User: What are the two sequences?

Model: The target, a bacterial restriction-modification system control element: MGTHSPLIGYLNTSIFTSVKKNKILVQIGENIRVARLKQNLSQEQLSFKAGLDRSYVGGVERGERNIAAVNLIKIAEALNIKPALLLNDVSSHKEK

The starting nanobody: EVQLVESGGGLVQAGGSLRLSCVASGIDISLRVLAWYRQPPGNERDWVATIGNRGTYYADSVKGRFTVSRDNAKNTLYLQMNSLEPEDTATYYCWDDPSKIWGQGTLVTVSS

The predicted pose of the binder on its target:
Amino acid sequence: MGTHSPLIGYLNTSIFTSVKKNKILVQIGENIRVARLKQNLSQEQLSFKAGLDRSYVGGVERGERNIAAVNLIKIAEALNIKPALLLNDVSSHKEK
Amino acid sequence: EVQLVESGGGLVQAGGSLRLSCVASGIDISLRVLAWYRQPPGNERDWVATIGNRGTYYADSVKGRFTVSRDNAKNTLYLQMNSLEPEDTATYYCWDDPSKIWGQGTLVTVSS
């Protein structure tokens, strides 16, 4: 009934295929993870500082979520870095 | 169960080299973001290097001297340390971010 309706199941399959090809989200997620590790922070600590849910931050770092611009700013502020640094070397070109 | 075991530390003269190893079990390191940290005597733990899926990342103080790498066949993370300085003296730890596991550490002492 809930998440297993035929339409939801169909969309989930298509979404997974599309997300698997989106290298931009993977690049942003890794930039966030590296910046967090540089500051000796757990995902829980970063989530608390940014005012975001831990599972959301984890999904963003894994490239599974299309991070909203406001949330990117919150993360950069929690890390005390310029938001532009979280977009370093992010490109629409294919990732290796 | 995840376990990380560091080795390769020791006493070395300034300008010398050491290679640290971190053998992992319970995880496959080939697709993980792994890091090296160090804790100088009497100080807090500092980030040294990270190996991720897009490449390697280094603290400014070690760039050009240290190289992080992994051998997927041996499930082992490495830190090659060249041109060592007394300021590199510390206990070195590897870290697996998803499992939140530290190793026990390996002591590196660099004498002048």

User: Where does the nanobody sit?

Model: On a mostly helical patch that includes target Glu30, Arg33, Val34, Arg36 and Leu37. All structures and binding outcomes here are computed, not measured. Numbering runs sequentially along each chain, without an antibody scheme.

The nanobody's CDR2 loop hydrogen-bonds to target Glu30, while Asp97 in CDR3 forms salt bridges with target Arg33 and Arg36. From the framework, Trp47 rests against target Leu37 and Lys38, and Tyr37 and Arg45 add hydrogen bonds. This design is the current lead, and each trial mutates whichever nanobody leads at the time.

User: What do Asn53Leu and Arg54Asp do in CDR2?

Model: Computed binding goes down sharply, with no reliable pose. Both original residues hydrogen-bond through their backbones to target Glu30, and the nanobody's Arg54 also bonds to target Gln27, Asn31 and Asp89. Aspartate plausibly brings an unwelcome negative charge to this acidic spot.

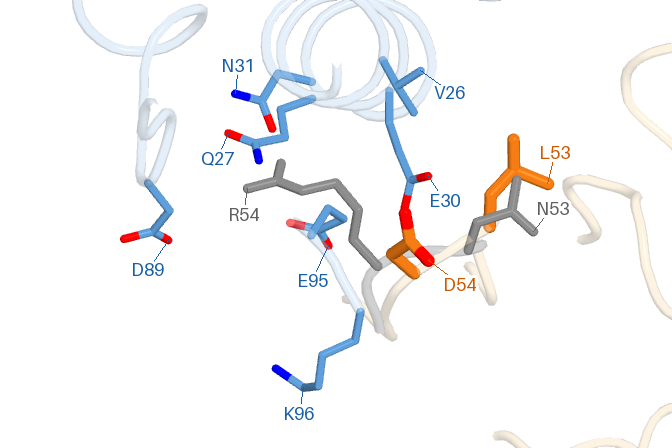
Arg54Asp and Asn53Leu near target Gln27, Glu30 and Asp89, with old side chains gray, new ones orange and target residues blue. In every panel, a dashed line is a polar contact in that particular model; the text counts only contacts that most of the models share.

User: And Gly52His with Asp97Ile?

Model: This is a much poorer predicted binder, and its placement is uncertain. Isoleucine cannot keep Asp97's salt bridges to target Arg33 and Arg36. Histidine may also crowd CDR2, where Gly52 just grazes target Glu30.

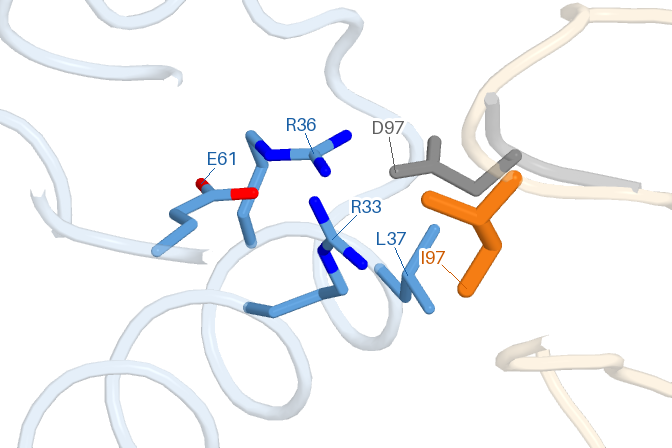
Asp97Ile with target Arg33, Arg36, Leu37 and Glu61.

User: How about Tyr57His and Trp95Ile?

Model: They come out far behind in the prediction, without a dependable pose. Tyr57 in CDR2 hydrogen-bonds to target Glu30 and lies against Val34, a double role that the smaller histidine may fill poorly. Trp95 in CDR3 only brushes target Leu37, though it could support the nanobody's own structure.

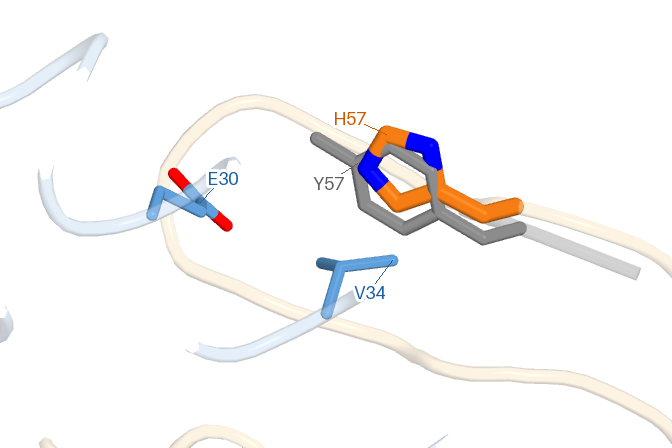
Tyr57His beside target Glu30 and Val34.

User: What happens with Val33Asp and Arg54Tyr?

Model: The pair is expected to reduce affinity greatly, and no convincing pose emerges. Val33 in CDR1 sits against target Arg33, where aspartate offers a complementary charge but may be costly to bury. Tyrosine replaces the nanobody's flexible, hydrogen-bonding Arg54 with a rigid ring that may not fit.

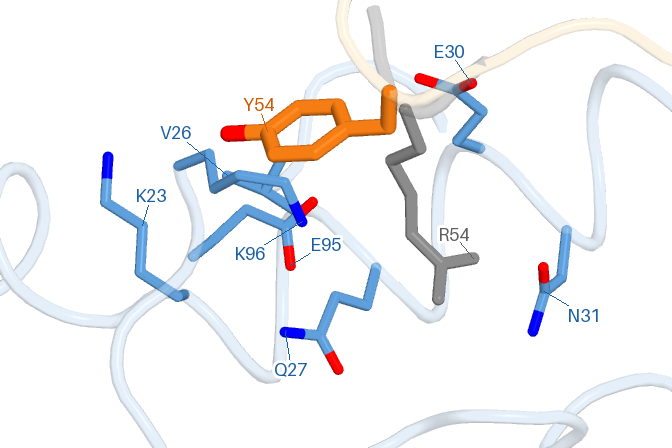
Arg54Tyr near target Val26, Gln27 and Glu30.

User: And Asn53Ser with Arg54Val?

Model: Computed binding goes up, making this the current lead. Ser53 keeps the backbone bond to target Glu30 and adds another hydrogen bond to it. Val54 gives up arginine's side-chain bonds but nestles against target Val26, Gln27 and Glu30.

Elsewhere, the nanobody's Gly55 backbone now bonds to target Glu30, Tyr57 bonds to target Gln27, and Thr50 meets target Val34. The smaller side chains may let the loop settle closer.

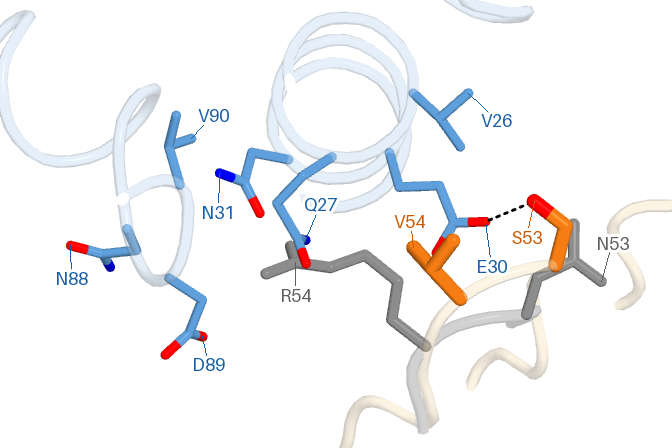
Arg54Val and Asn53Ser with target Val26, Gln27 and Glu30.

User: What about Tyr57Lys and Asp97Asn?

Model: Predicted binding falls steeply, leaving the pose unresolved. Lysine could pair with target Glu30 but lacks the ring that covers target Val34. Asparagine keeps aspartate's shape without the charge that attracts target Arg33 and Arg36.

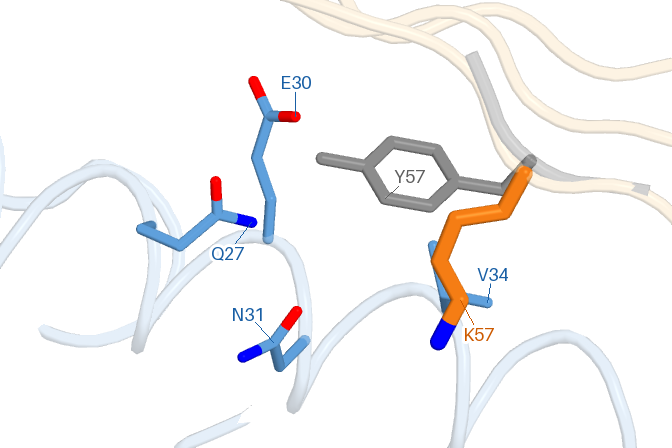
Tyr57Lys near target Gln27, Glu30 and Val34.

User: How do Ser53Asn, Tyr57Met and Asp97Asn fare?

Model: They make a far poorer predicted binder, with no trustworthy placement. Position 53 reverts, probably losing serine's extra bond to target Glu30. Methionine can pack but cannot replace tyrosine's hydroxyl bonds to target Gln27 and Glu30, and position 97 again loses its charge.

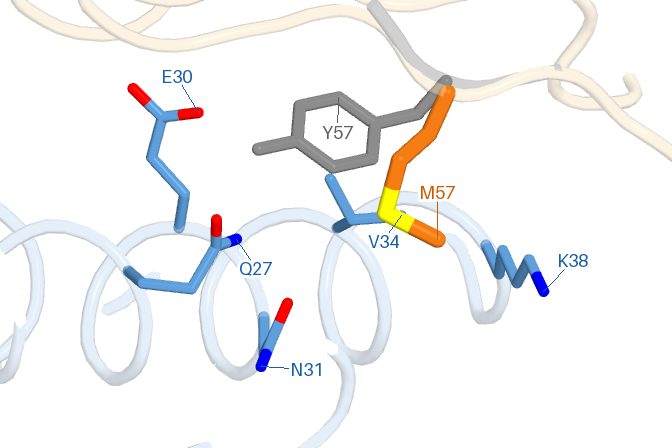
Tyr57Met beside target Gln27, Glu30 and Val34.

User: And Gly55Arg with Tyr57Ser?

Model: That variant lands well behind in the prediction and finds no clear pose. Gly55 bonds to target Glu30 through its backbone, perhaps in a turn that arginine would strain. Serine retains a hydroxyl but is probably too short for tyrosine's contacts.

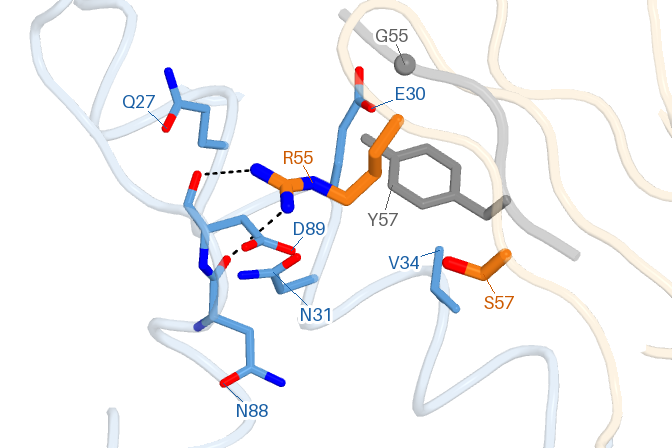
Gly55Arg and Tyr57Ser near target Gln27, Glu30 and Val34.

User: What comes of Ser53Leu, Ser99His and Lys100Glu?

Model: Together they are expected to enhance affinity, and all three carry forward. Leu53 keeps only the backbone bond to target Glu30. In CDR3, position 99 has no lasting contact before or after, while Glu100 now skims target Ser42 and Arg54. The nanobody's Pro98 gains packing on target Gln43, but its Tyr37 and Thr50 lose packing on target Leu37 and Val34, respectively.

These contacts hardly explain the gain, though replacing lysine with glutamate may suit the nearby target arginines.

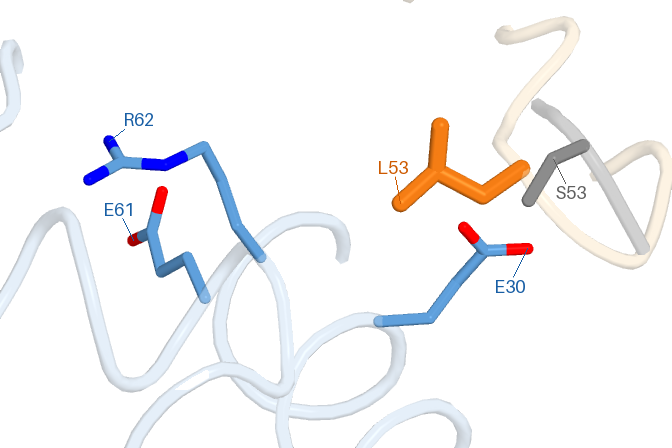
Ser53Leu with target Glu30, Glu61 and Arg62.

User: What about Leu31Trp, Val54Ile and Gly55Lys?

Model: Computed binding drops a long way, and the pose becomes uncertain. Leu31 in CDR1 has no regular target contact, whereas Val54 and Gly55 both make backbone bonds to target Glu30. Extra bulk there may disturb the loop.

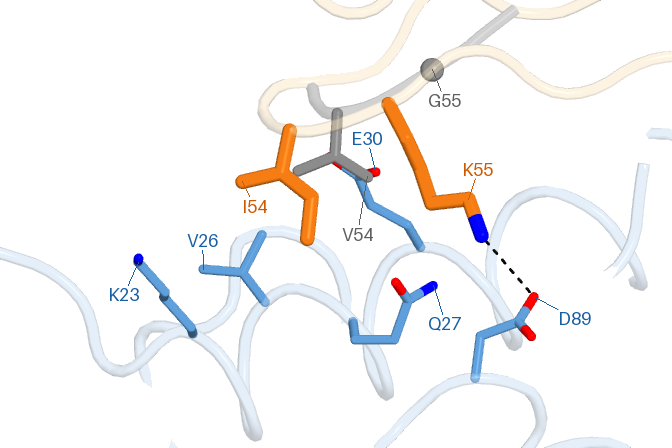
Val54Ile and Gly55Lys near target Val26, Gln27 and Glu30.

User: And Leu31Gly with Pro98Asp?

Model: This is a better predicted binder and becomes the current lead. Asp98 trades proline's packing on target Gln43 for a salt bridge with target Arg33, which Asp97 also engages. Leu53 now packs against target Val26. Gly31, like the leucine, makes no persistent contact, so the new salt bridge is the likelier cause, although neither mutation is tested alone.

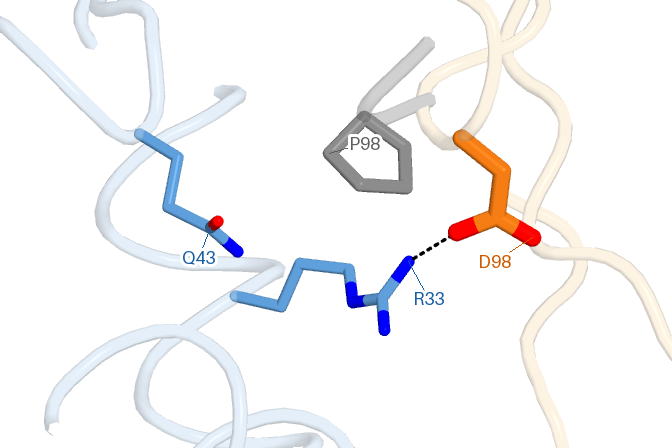
Pro98Asp beside target Arg33 and Gln43.

User: What do Gly55Ser and Asp97Asn do?

Model: They are expected to reduce affinity markedly, with no settled pose. Even with Asp98 present, neutralizing Asp97 removes the charged partner of target Arg36. Serine may also distort the backbone that Gly55 presents to target Glu30.

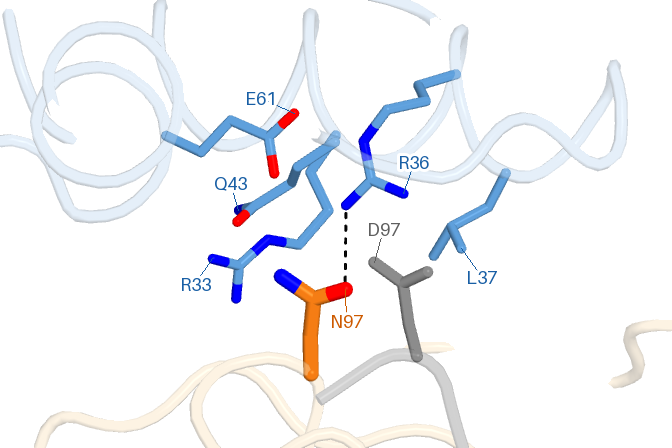
Asp97Asn with target Arg33, Arg36 and Leu37.

User: How about Gly52Asn, Leu53Tyr and Asp97Glu?

Model: The trio trails badly in the prediction and cannot be placed reliably. Glutamate keeps the charge, but its extra length may misalign the salt bridges or approach target Glu61, already close to Asp97. The other mutations enlarge CDR2 beside target Val26 and Glu30 and could equally be responsible.

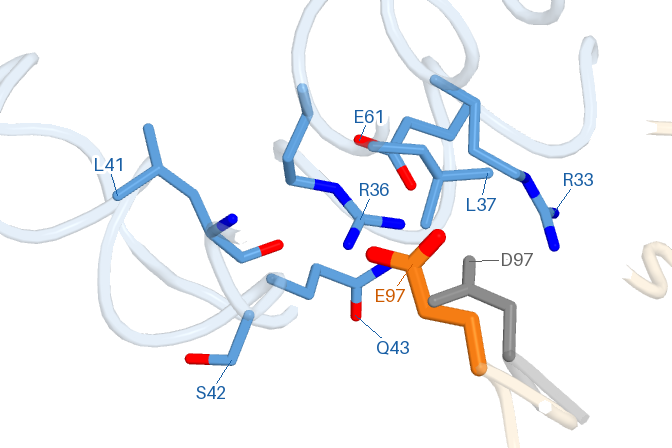
Asp97Glu among target Arg33, Arg36 and Glu61.

User: And Leu53Asp, Tyr57Arg and Asp98Leu?

Model: Computed binding goes down substantially, and the nanobody shifts. Asp53 leaves target Val26 and Glu30 for a salt bridge with Lys21. Arg57 keeps tyrosine's packing, forms a salt bridge with target Glu30, and bonds to Asn31 instead of Gln27. Leu98 only grazes target Arg54.

Meanwhile, positions 97 and 98 both lose their salt bridges to target Arg33, and positions 54 and 55 lose their backbone bonds to target Glu30. The new charge pairs apparently cannot compensate.

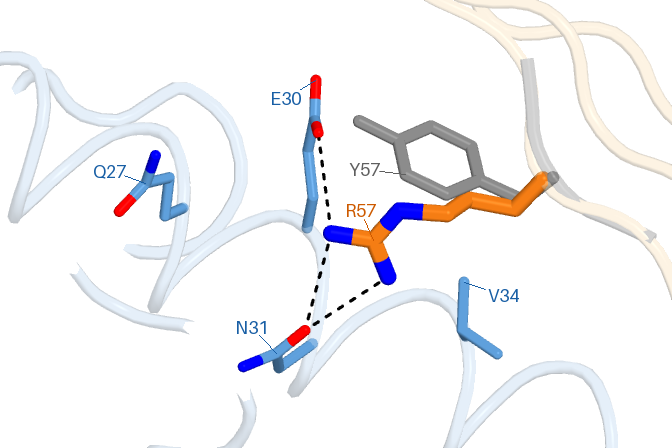
Tyr57Arg with target Gln27, Glu30, Asn31 and Val34.

User: What happens with Gly52Arg, Leu53Pro and Asp97Phe?

Model: The result is a much poorer predicted binder with no credible pose. Arginine adds bulk near target Glu30, and proline restricts a backbone that bonds to it. Phenylalanine might pack on target Leu37 but cannot form Asp97's salt bridges.

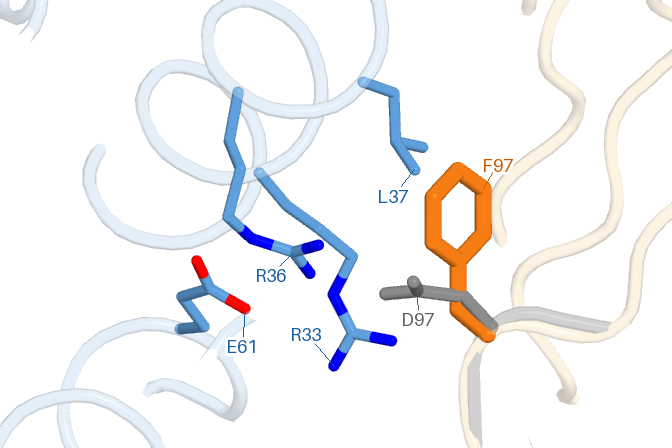
Asp97Phe near target Arg33, Arg36 and Leu37.

User: And Val33Phe with Val54Trp?

Model: They fall far behind in the prediction. Phe33 touches target Glu30 and Leu37 as well as Arg33. Trp54 packs on target Lys23 and Val26 but loses valine's packing and backbone bond with Glu30, and Gly55's bond goes too. The larger rings may push CDR2 off this anchor.

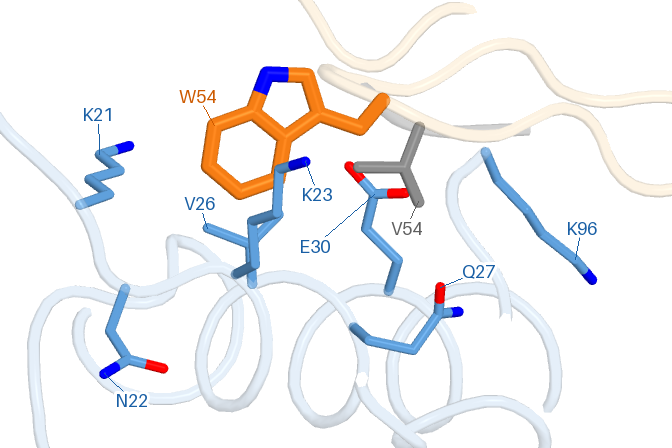
Val54Trp beside target Lys23, Val26 and Glu30.

User: Which design is best overall?

Model: The lead reached with Leu31Gly and Pro98Asp, which is far ahead of the start in predicted binding and has a confidently modelled interface. It also carries Asn53Leu, Arg54Val, Ser99His and Lys100Glu, and its Glu100 forms a salt bridge with target Arg54.

Its sequence: EVQLVESGGGLVQAGGSLRLSCVASGIDISGRVLAWYRQPPGNERDWVATIGLVGTYYADSVKGRFTVSRDNAKNTLYLQMNSLEPEDTATYYCWDDDHEIWGQGTLVTVSS

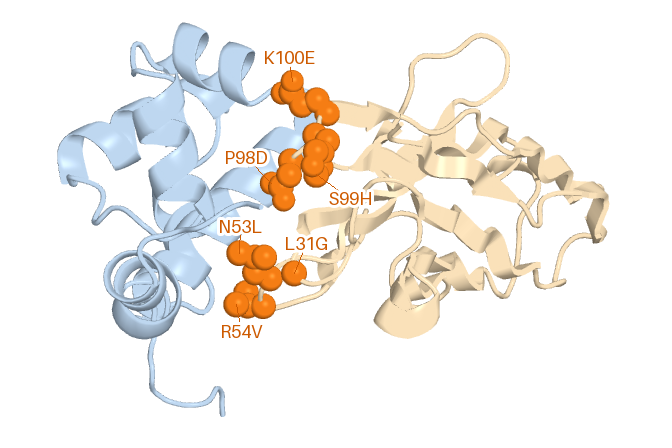
The final complex, with the target pale blue, the nanobody pale orange and side chains that differ from the start as orange spheres.

User: So what does this target want from a binder?

Model: The predictions favor a close-fitting CDR2 and an acidic CDR3. In CDR2, the backbone of positions 53 to 55 bonds to target Glu30, with leucine at 53 and compact valine at 54 against target Val26. Glycine suits 52 and 55, and Tyr57 supplies both a hydroxyl for target Gln27 and Glu30 and a ring for Val34.

In CDR3, Asp97, Asp98 and Glu100 meet the target's Arg33, Arg36 and Arg54. The nanobody's Val33 adds packing, and its framework Tyr37, Arg45 and Trp47, never varied here, hold the stretch from target Val34 to Asn40.

The predictions argue against replacing Asp97, Tyr57 or either CDR2 glycine, putting aspartate or large rings at 54, or gaining contacts at the expense of the backbone bonds to target Glu30. Since every trial combines mutations, these preferences remain inferences about individual positions.